# Reshaping a minibinder against a Cro/CI family regulator

An arginine stood out at this site, a long, positively charged side chain on a loop, just after two glycines and just before a helix. It belonged to our target, a Cro/CI family transcriptional regulator from unclassified Caudoviricetes.

The target sequence: MQALANGGKRTALKVFRVSRNMTQDDIAGATGVSRSTYALIEEGARGGRAKFWEALQNAFDLPDGEMYGLMKCNKQ

The starting minibinder, 84 residues long: MKETLKELKKLQKASDDTFPEMTHRFAKVKERLEKEKEETGGLYKEEIDEMLEKLAEAKKTYGDMFDELDEKLDEMIEEVKAML

Co-folded model of the target and the binder:
Amino acid sequence: MQALANGGKRTALKVFRVSRNMTQDDIAGATGVSRSTYALIEEGARGGRAKFWEALQNAFDLPDGEMYGLMKCNKQ
Amino acid sequence: MKETLKELKKLQKASDDTFPEMTHRFAKVKERLEKEKEETGGLYKEEIDEMLEKLAEAKKTYGDMFDELDEKLDEMIEEVKAML
Repeated sequence: MQALANGGKRTALKVFRVSRNMTQDDIAGATGVSRSTYALIEEGARGGRAKFWEALQNAFDLPDGEMYGLMKCNKQ
Repeated sequence: MKETLKELKKLQKASDDTFPEMTHRFAKVKERLEKEKEETGGLYKEEIDEMLEKLAEAKKTYGDMFDELDEKLDEMIEEVKAML
């Protein structure tokens, strides 16, 4: 049981990762961040830098239209 | 110094909340320009391509500024924490 202090988790990003059978290490490696940094981004504790989101988009060849959904935190 | 830390974190959160919205708006403008290039049958291809280039430059400028701000805020937050 945990309060969402920083605007909530990035559930869409987690679903993106899990649906591809990837670990947090896998995405961290693909985007050039540490696993702990990626975990904070996925939890919504950090916003993630533009270079991280650009690296994610490039690594997975994501269309511009999909990026907003991955970047949003959940609301309660 | 605890009060300063609180305000720095609020500033970083405000910036972090704004960045996805800005990225979304850049994507919508790009999408509209690409549609209008097709809908006008290529009549304005050169003009629209120039606008797309300027849009990409503006997006890059915004992302670089956001990252520099985030880096400076991280540094300030760590410095203030060390004083506590």

Every structure and outcome here was computed from modelled interfaces, and none was measured.

That arginine was the target's Arg49, and the binder's second helix met it with Phe66, Asp67, Asp70 and Asp74. From the binder's first helix, Phe19, Pro20, Thr23 and His24 covered a largely hydrophobic patch formed by target Ala50, Trp53, Tyr68 and Met71. A script made each mutant from the running best.

## 1. F66D

Against the target, the F66D form was predicted to perform far worse than the starting design. Binder Phe66 had rested against target Arg49, and with aspartate there, no reliable complex emerged. An acid beside an arginine sounds attractive, but this position apparently needed a ring's broad surface.

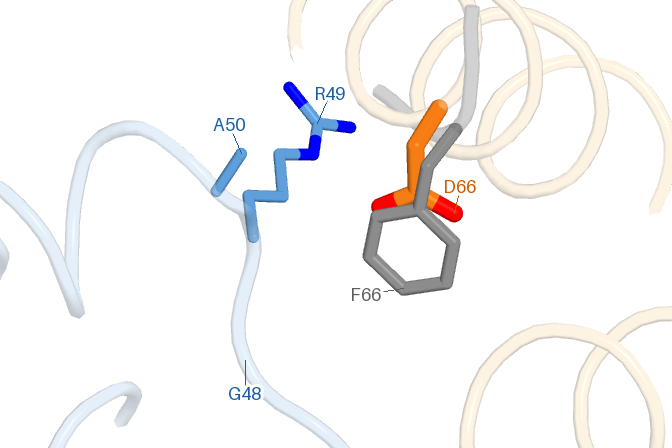
F66D beside target Gly48, Arg49 and Ala50, with the old side chain gray, the new one orange and target residues blue. Dashes in these pictures mark polar contacts in a single prediction; the text follows the consensus of the predictions, so the two can differ.

## 2. G63R/D70W

Versus the running best, G63R/D70W was predicted to bind about equally well, and it was set aside. Binder Arg63 hydrogen-bonded to the backbone of target Ala50, which glycine had only grazed. Binder Trp70 traded a salt bridge to target Arg49 for packing against Arg46 and Arg49 and a backbone hydrogen bond to Gly47. Binder Glu71 gained a salt bridge while Lys30 and Asp74 each lost one, so gains and losses may have cancelled.

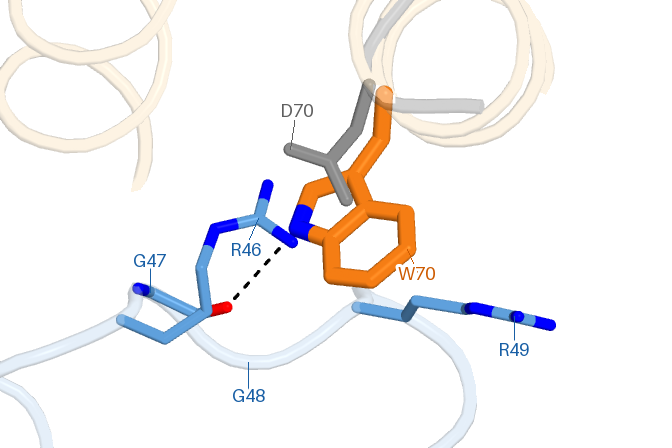
D70W with target Arg46, Gly47, Gly48 and Arg49.

## 3. D16S/L69F

Grafting D16S/L69F onto the running best improved its predicted grip, and both mutations were kept. Binder Asp16, in the first helix, had hydrogen-bonded to the backbone of target Gly47, whereas serine only brushed it. Binder position 69 made no lasting target contact before or after. The contacts did not explain this gain.

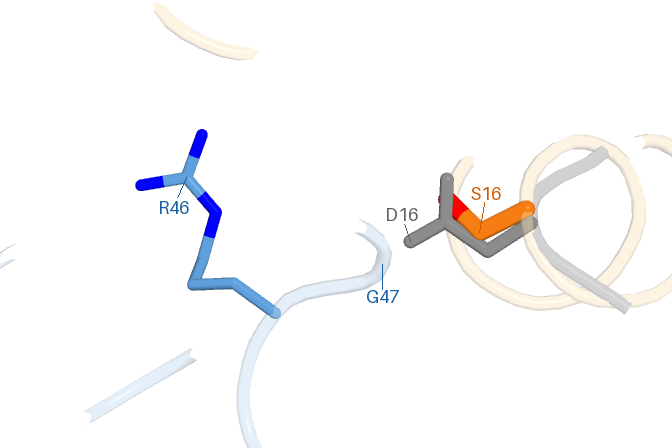
D16S near target Arg46 and Gly47.

## 4. F19W

Next came F19W, predicted to bind more loosely than the running best. Binder Phe19 had nestled against target Ala50, Trp53 and Met71, but tryptophan kept only Ala50. Binder Asp70 also lost a salt bridge it had by then formed with target Arg46. The larger ring probably fitted the patch poorly.

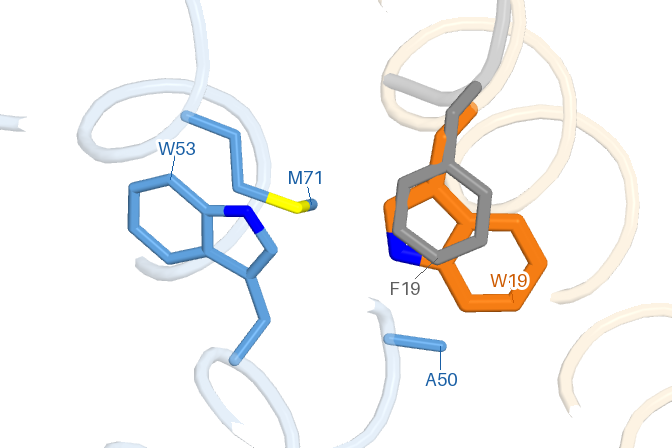
F19W with target Ala50, Trp53 and Met71.

## 5. A27R/D74Y

For A27R/D74Y, the prediction was a large loss in affinity, with no dependable placement of the binder. Binder Ala27 had scarcely reached target Asp64, while binder Asp74 had formed salt bridges with target Arg46 and Arg49. Losing that charge pairing was a plausible cause, though the two mutations were not separated.

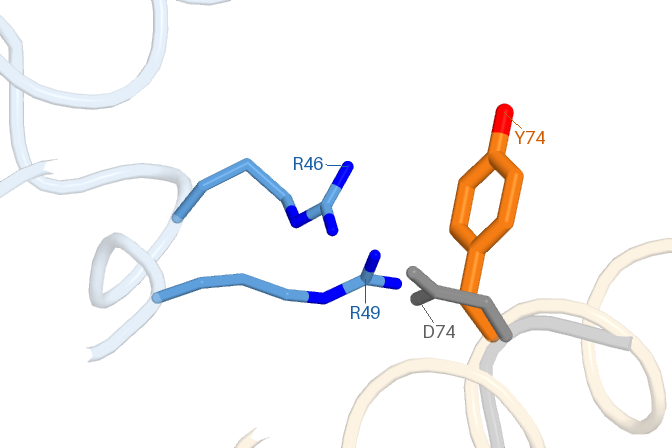
D74Y laid onto the earlier design's pose, beside target Arg46 and Arg49.

## 6. P20I

P20I, compared with the running best, came out better in the prediction and was carried forward. Like proline, binder Ile20 lay against target Tyr68 and Met71, although binder Phe19 lost touch with target Trp53. With the partners at position 20 unchanged, the gain may have come from a closer hydrophobic fit, or from a steadier first helix, since proline lacks the amide hydrogen that helices use for bonding.

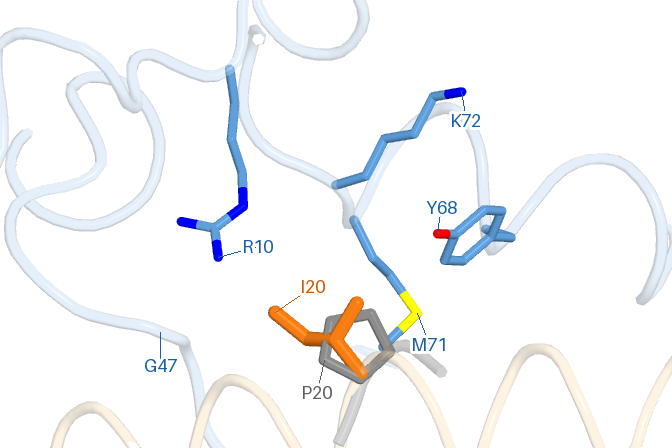
P20I among target Arg10, Gly47, Tyr68, Met71 and Lys72.

## 7. F19M/D67Y

The F19M/D67Y form was predicted to perform far worse than the running best, and it gave no convincing complex. Binder Phe19 had contacted target Ala50 and Met71. Binder Asp67 had sat against target Arg49 and Ala50, hydrogen-bonding to the backbone of Ala50 and Lys51. A small carboxylate suits the exposed amides at the start of a helix, and tyrosine probably could not replace it, but either mutation could have done the damage.

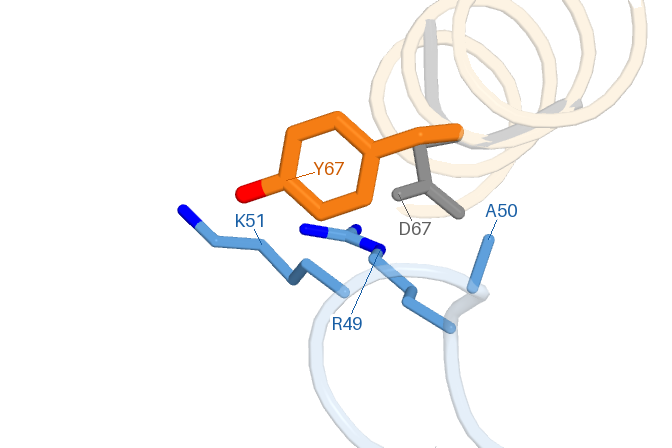
D67Y laid onto the earlier design's pose, with target Arg49, Ala50 and Lys51.

## 8. K60Q

Versus the running best, K60Q was modelled as about an equally good binder and was not adopted. Binder Lys60, in the second helix, had formed a salt bridge with target Glu54, which glutamine hardly touched. That bridge seemed to contribute little, as is common when water competes for charged groups.

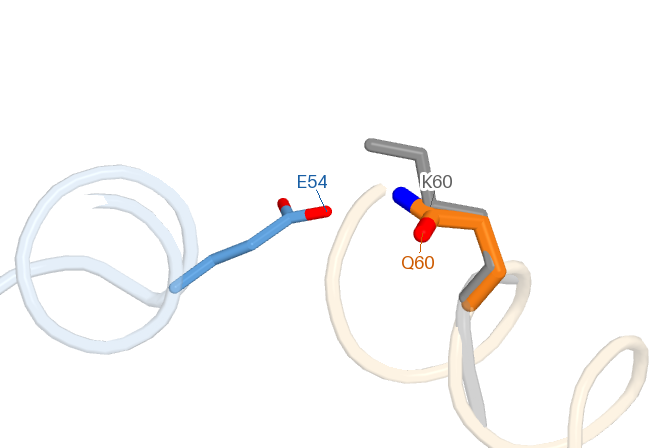
K60Q opposite target Glu54.

## 9. E7A/F66Y

Adding E7A/F66Y tightened the predicted grip, making this mutant the running best. Binder Tyr66 kept the ring against target Arg49 and added a hydrogen bond to the backbone of Gly48. Binder Phe19 regained target Trp53, while binder Lys59 and Lys60 lost salt bridges. Position 7 of the binder had no stable target contact in either form, so the new hydroxyl was the likelier explanation, though it was never tested alone.

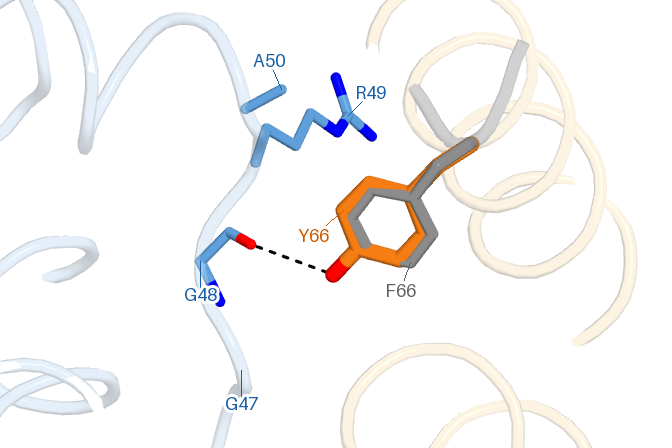
F66Y alongside target Gly47, Gly48, Arg49 and Ala50.

## 10. I20K/D74W

Then came I20K/D74W, expected to bind far more loosely than the running best. Binder Lys20 kept target Met71 but lost Tyr68, and brought its positive charge close to target Arg10. Binder Trp74 leaned on target Arg46 in place of the bridges to both loop arginines, and binder Tyr66 lost its contacts. Repulsion and lost charge pairing probably outweighed new salt bridges elsewhere.

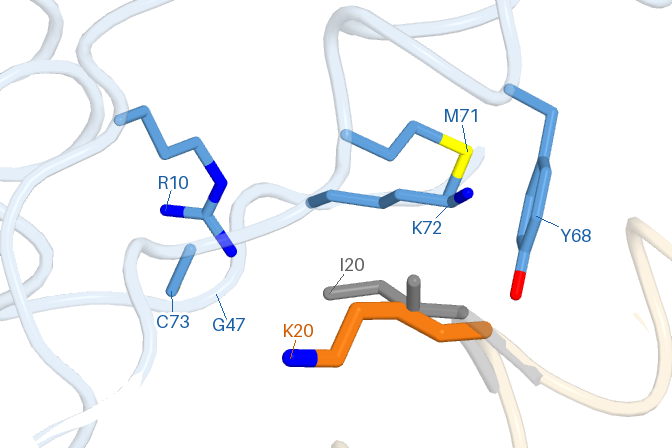
I20K among target Arg10, Gly47, Tyr68, Met71, Lys72 and Cys73.

## 11. Q12M/F19I

The computed verdict on Q12M/F19I was a large loss in affinity. Binder Met12 gave up glutamine's faint contact with target Arg46, and binder Ile19 held none of phenylalanine's partners, target Ala50, Trp53 and Met71. Binder Tyr66 also let go of the loop. A shorter, branched side chain may have been unable to span the patch.

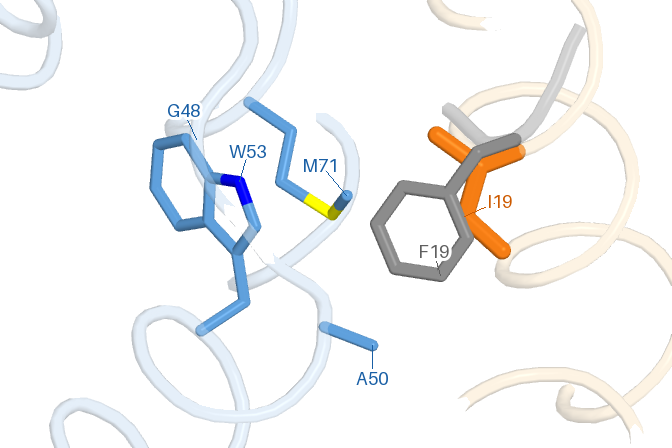
F19I with target Gly48, Ala50, Trp53 and Met71.

## 12. F19I/Y66Q

F19I/Y66Q, set against the running best, was predicted to be far worse. Binder Ile19 retained only target Ala50, and binder Gln66 lost tyrosine's hold on target Gly48 and Arg49. Binder Asp70 lost its salt bridges too, although Ile20 picked up target Lys72. Removing a ring from each helix probably weakened both sides of the interface.

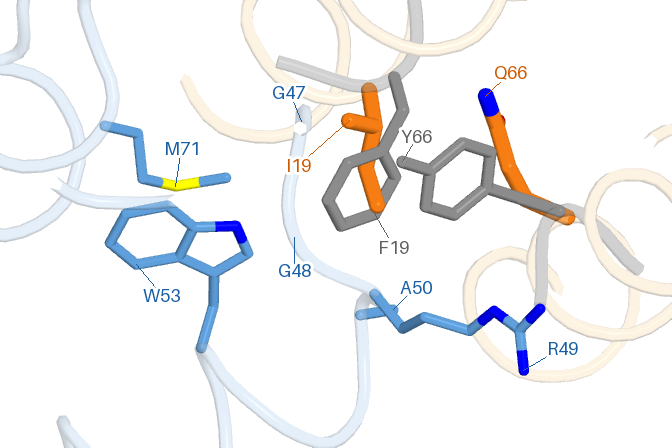
F19I/Y66Q with target Gly47, Gly48, Arg49, Ala50, Trp53 and Met71.

## 13. K9R/D70E

Against the target, the K9R/D70E form was predicted to perform worse than the running best. Binder Arg9 lost lysine's marginal contact with target Ala3. Binder Glu70 lay against target Arg49 without aspartate's bridges to Arg46 and Arg49, and binder Tyr66 lost its contacts. Both mutations preserved charge, which suggested that side-chain geometry mattered as well.

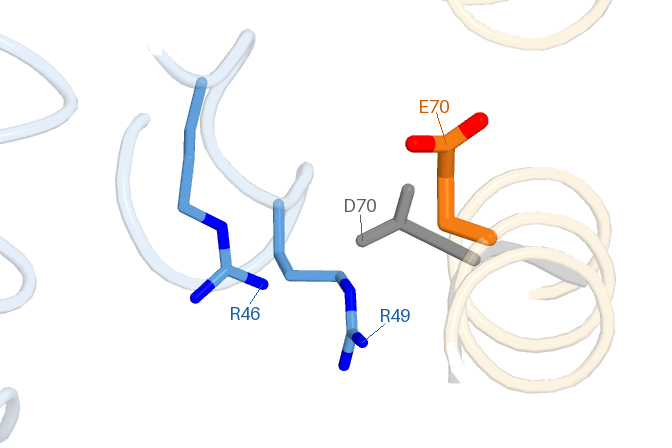
D70E beside target Arg46 and Arg49.

## 14. E21L

The E21L variant was expected to bind about as well as the running best, which stayed in place. Binder Glu21 had originally hydrogen-bonded to target Tyr68 but by now only skimmed it, and leucine made no persistent contact. Binder Ala27 and Lys59 gained contacts with target Asp64, to no evident benefit. Position 21 apparently had little to lose.

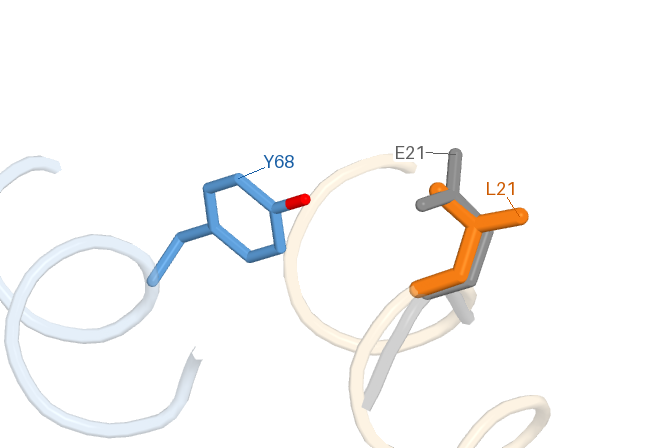
E21L near target Tyr68.

## 15. K30T/D70Y

Grafting K30T/D70Y onto the running best greatly loosened its predicted grip. Binder Thr30 lost lysine's salt bridge to target Asp64. Binder Tyr70 exchanged its arginine bridges for a hydrogen bond to target Arg46 and packing against Gly48 and Arg49. Lost charge pairs may have been responsible, yet G63R/D70W had tolerated similar losses, perhaps because its added contacts compensated.

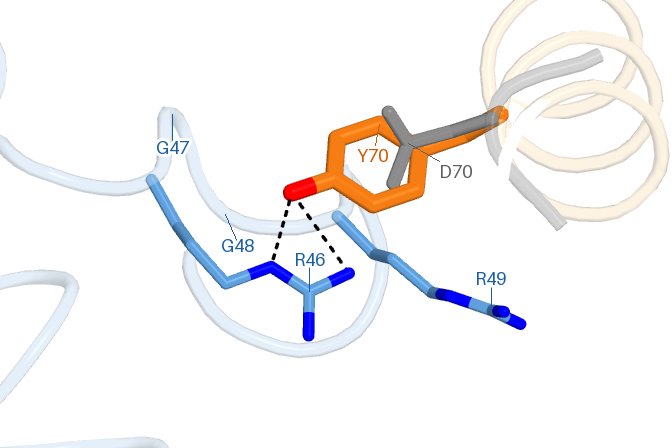
D70Y with target Arg46, Gly47, Gly48 and Arg49.

## 16. K9F/D74N

With K9F/D74N, modelled binding was far looser than for the running best. Binder position 9 merely shifted its glancing contact from target Ala3 to Met1 and Gln2. Binder Asn74 held neither target Arg46 nor Arg49, and binder Asp70 lost its bridge to Arg46. Asparagine is nearly aspartate's size, so suspicion fell on the missing charge, without clearing K9F.

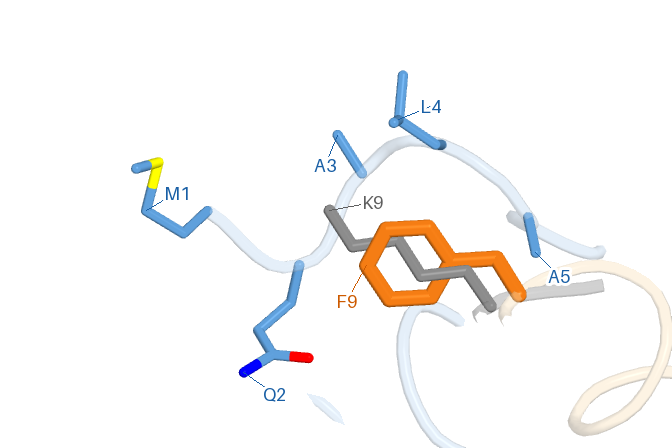
K9F near target Met1, Gln2, Ala3, Leu4 and Ala5.

## 17. D67P

For D67P, the prediction was a large drop in affinity, with no trustworthy bound arrangement. Proline could not supply binder Asp67's hydrogen bonds to the backbone of target Ala50 and Lys51. It may also have distorted the binder's second helix just where that helix met target Arg49.

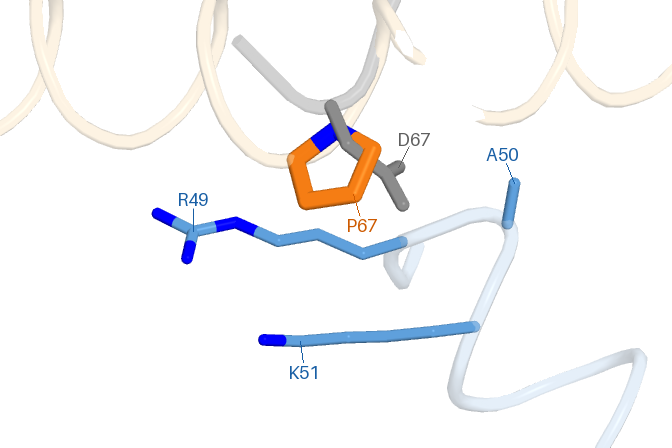
D67P laid onto the earlier design's pose, with target Arg49, Ala50 and Lys51.

## 18. K13R/E71A

K13R/E71A was computed to be roughly equivalent to the running best and was not kept. Binder Arg13 hydrogen-bonded to the backbone of target Gly44, where lysine had just grazed Asn6. Binder position 71 remained at the fringe of target Arg49, and binder Phe19 lost target Trp53. These changes seemed either minor or offsetting.

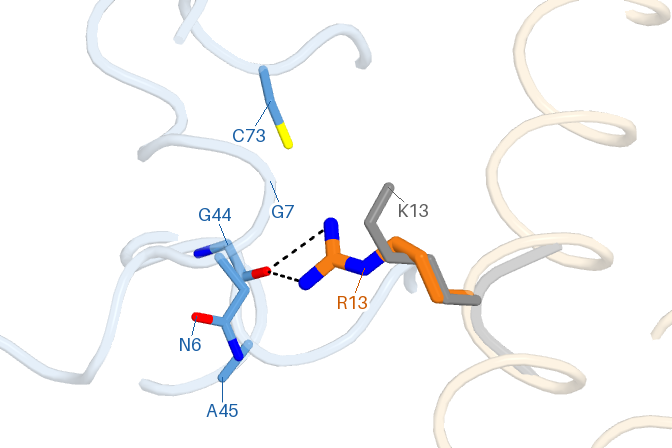
K13R among target Asn6, Gly7, Gly44, Ala45 and Cys73.

## What the target asked of a binder

The overall best was mutant 9, carrying E7A/D16S/P20I/F66Y/L69F. It was predicted to bind far better than the starting design, with a confidently modelled interface.

Its sequence: MKETLKALKKLQKASSDTFIEMTHRFAKVKERLEKEKEETGGLYKEEIDEMLEKLAEAKKTYGDMYDEFDEKLDEMIEEVKAML

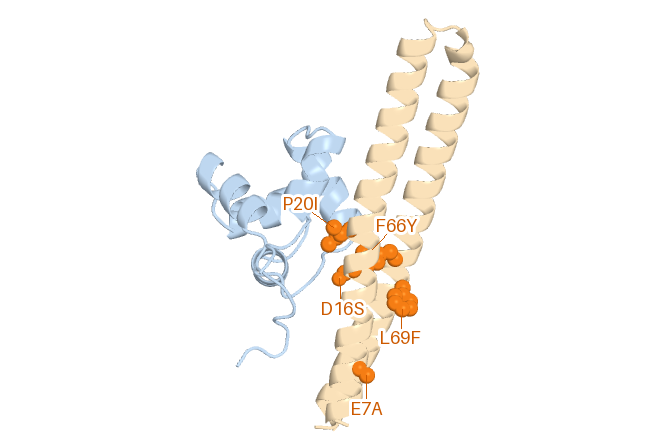
The whole final complex, with the target pale blue, the binder pale orange and side chains that differ from the start as orange spheres.

On the binder's first helix, the predictions favored well-fitted hydrophobic side chains: phenylalanine at 19 against target Ala50, Trp53 and Met71, and isoleucine at 20 against target Tyr68 and Met71. Binder Thr23 and His24, never varied, completed that patch, and Lys30 paired with target Asp64.

On the second helix, they favored an aromatic ring at 66, tyrosine in the best design, against target Gly48 and Arg49. They also favored aspartates: one at 67 for the backbone of target Ala50 and Lys51, and those at 70 and 74 for target Arg46 and Arg49. Binder positions 13, 21, 60 and 71 tolerated the changes tried.

Much of the evidence on what to avoid came from paired mutations. It argued against replacing the binder's Phe19, putting a positive charge at 20, removing the ring at 66, disturbing Asp67 or neutralizing Asp74, and no replacement of Asp70 brought a gain. Overall, the predictions favored a snug hydrophobic face on one helix and, on the other, a ring and short acids gathered around the target's arginine loop.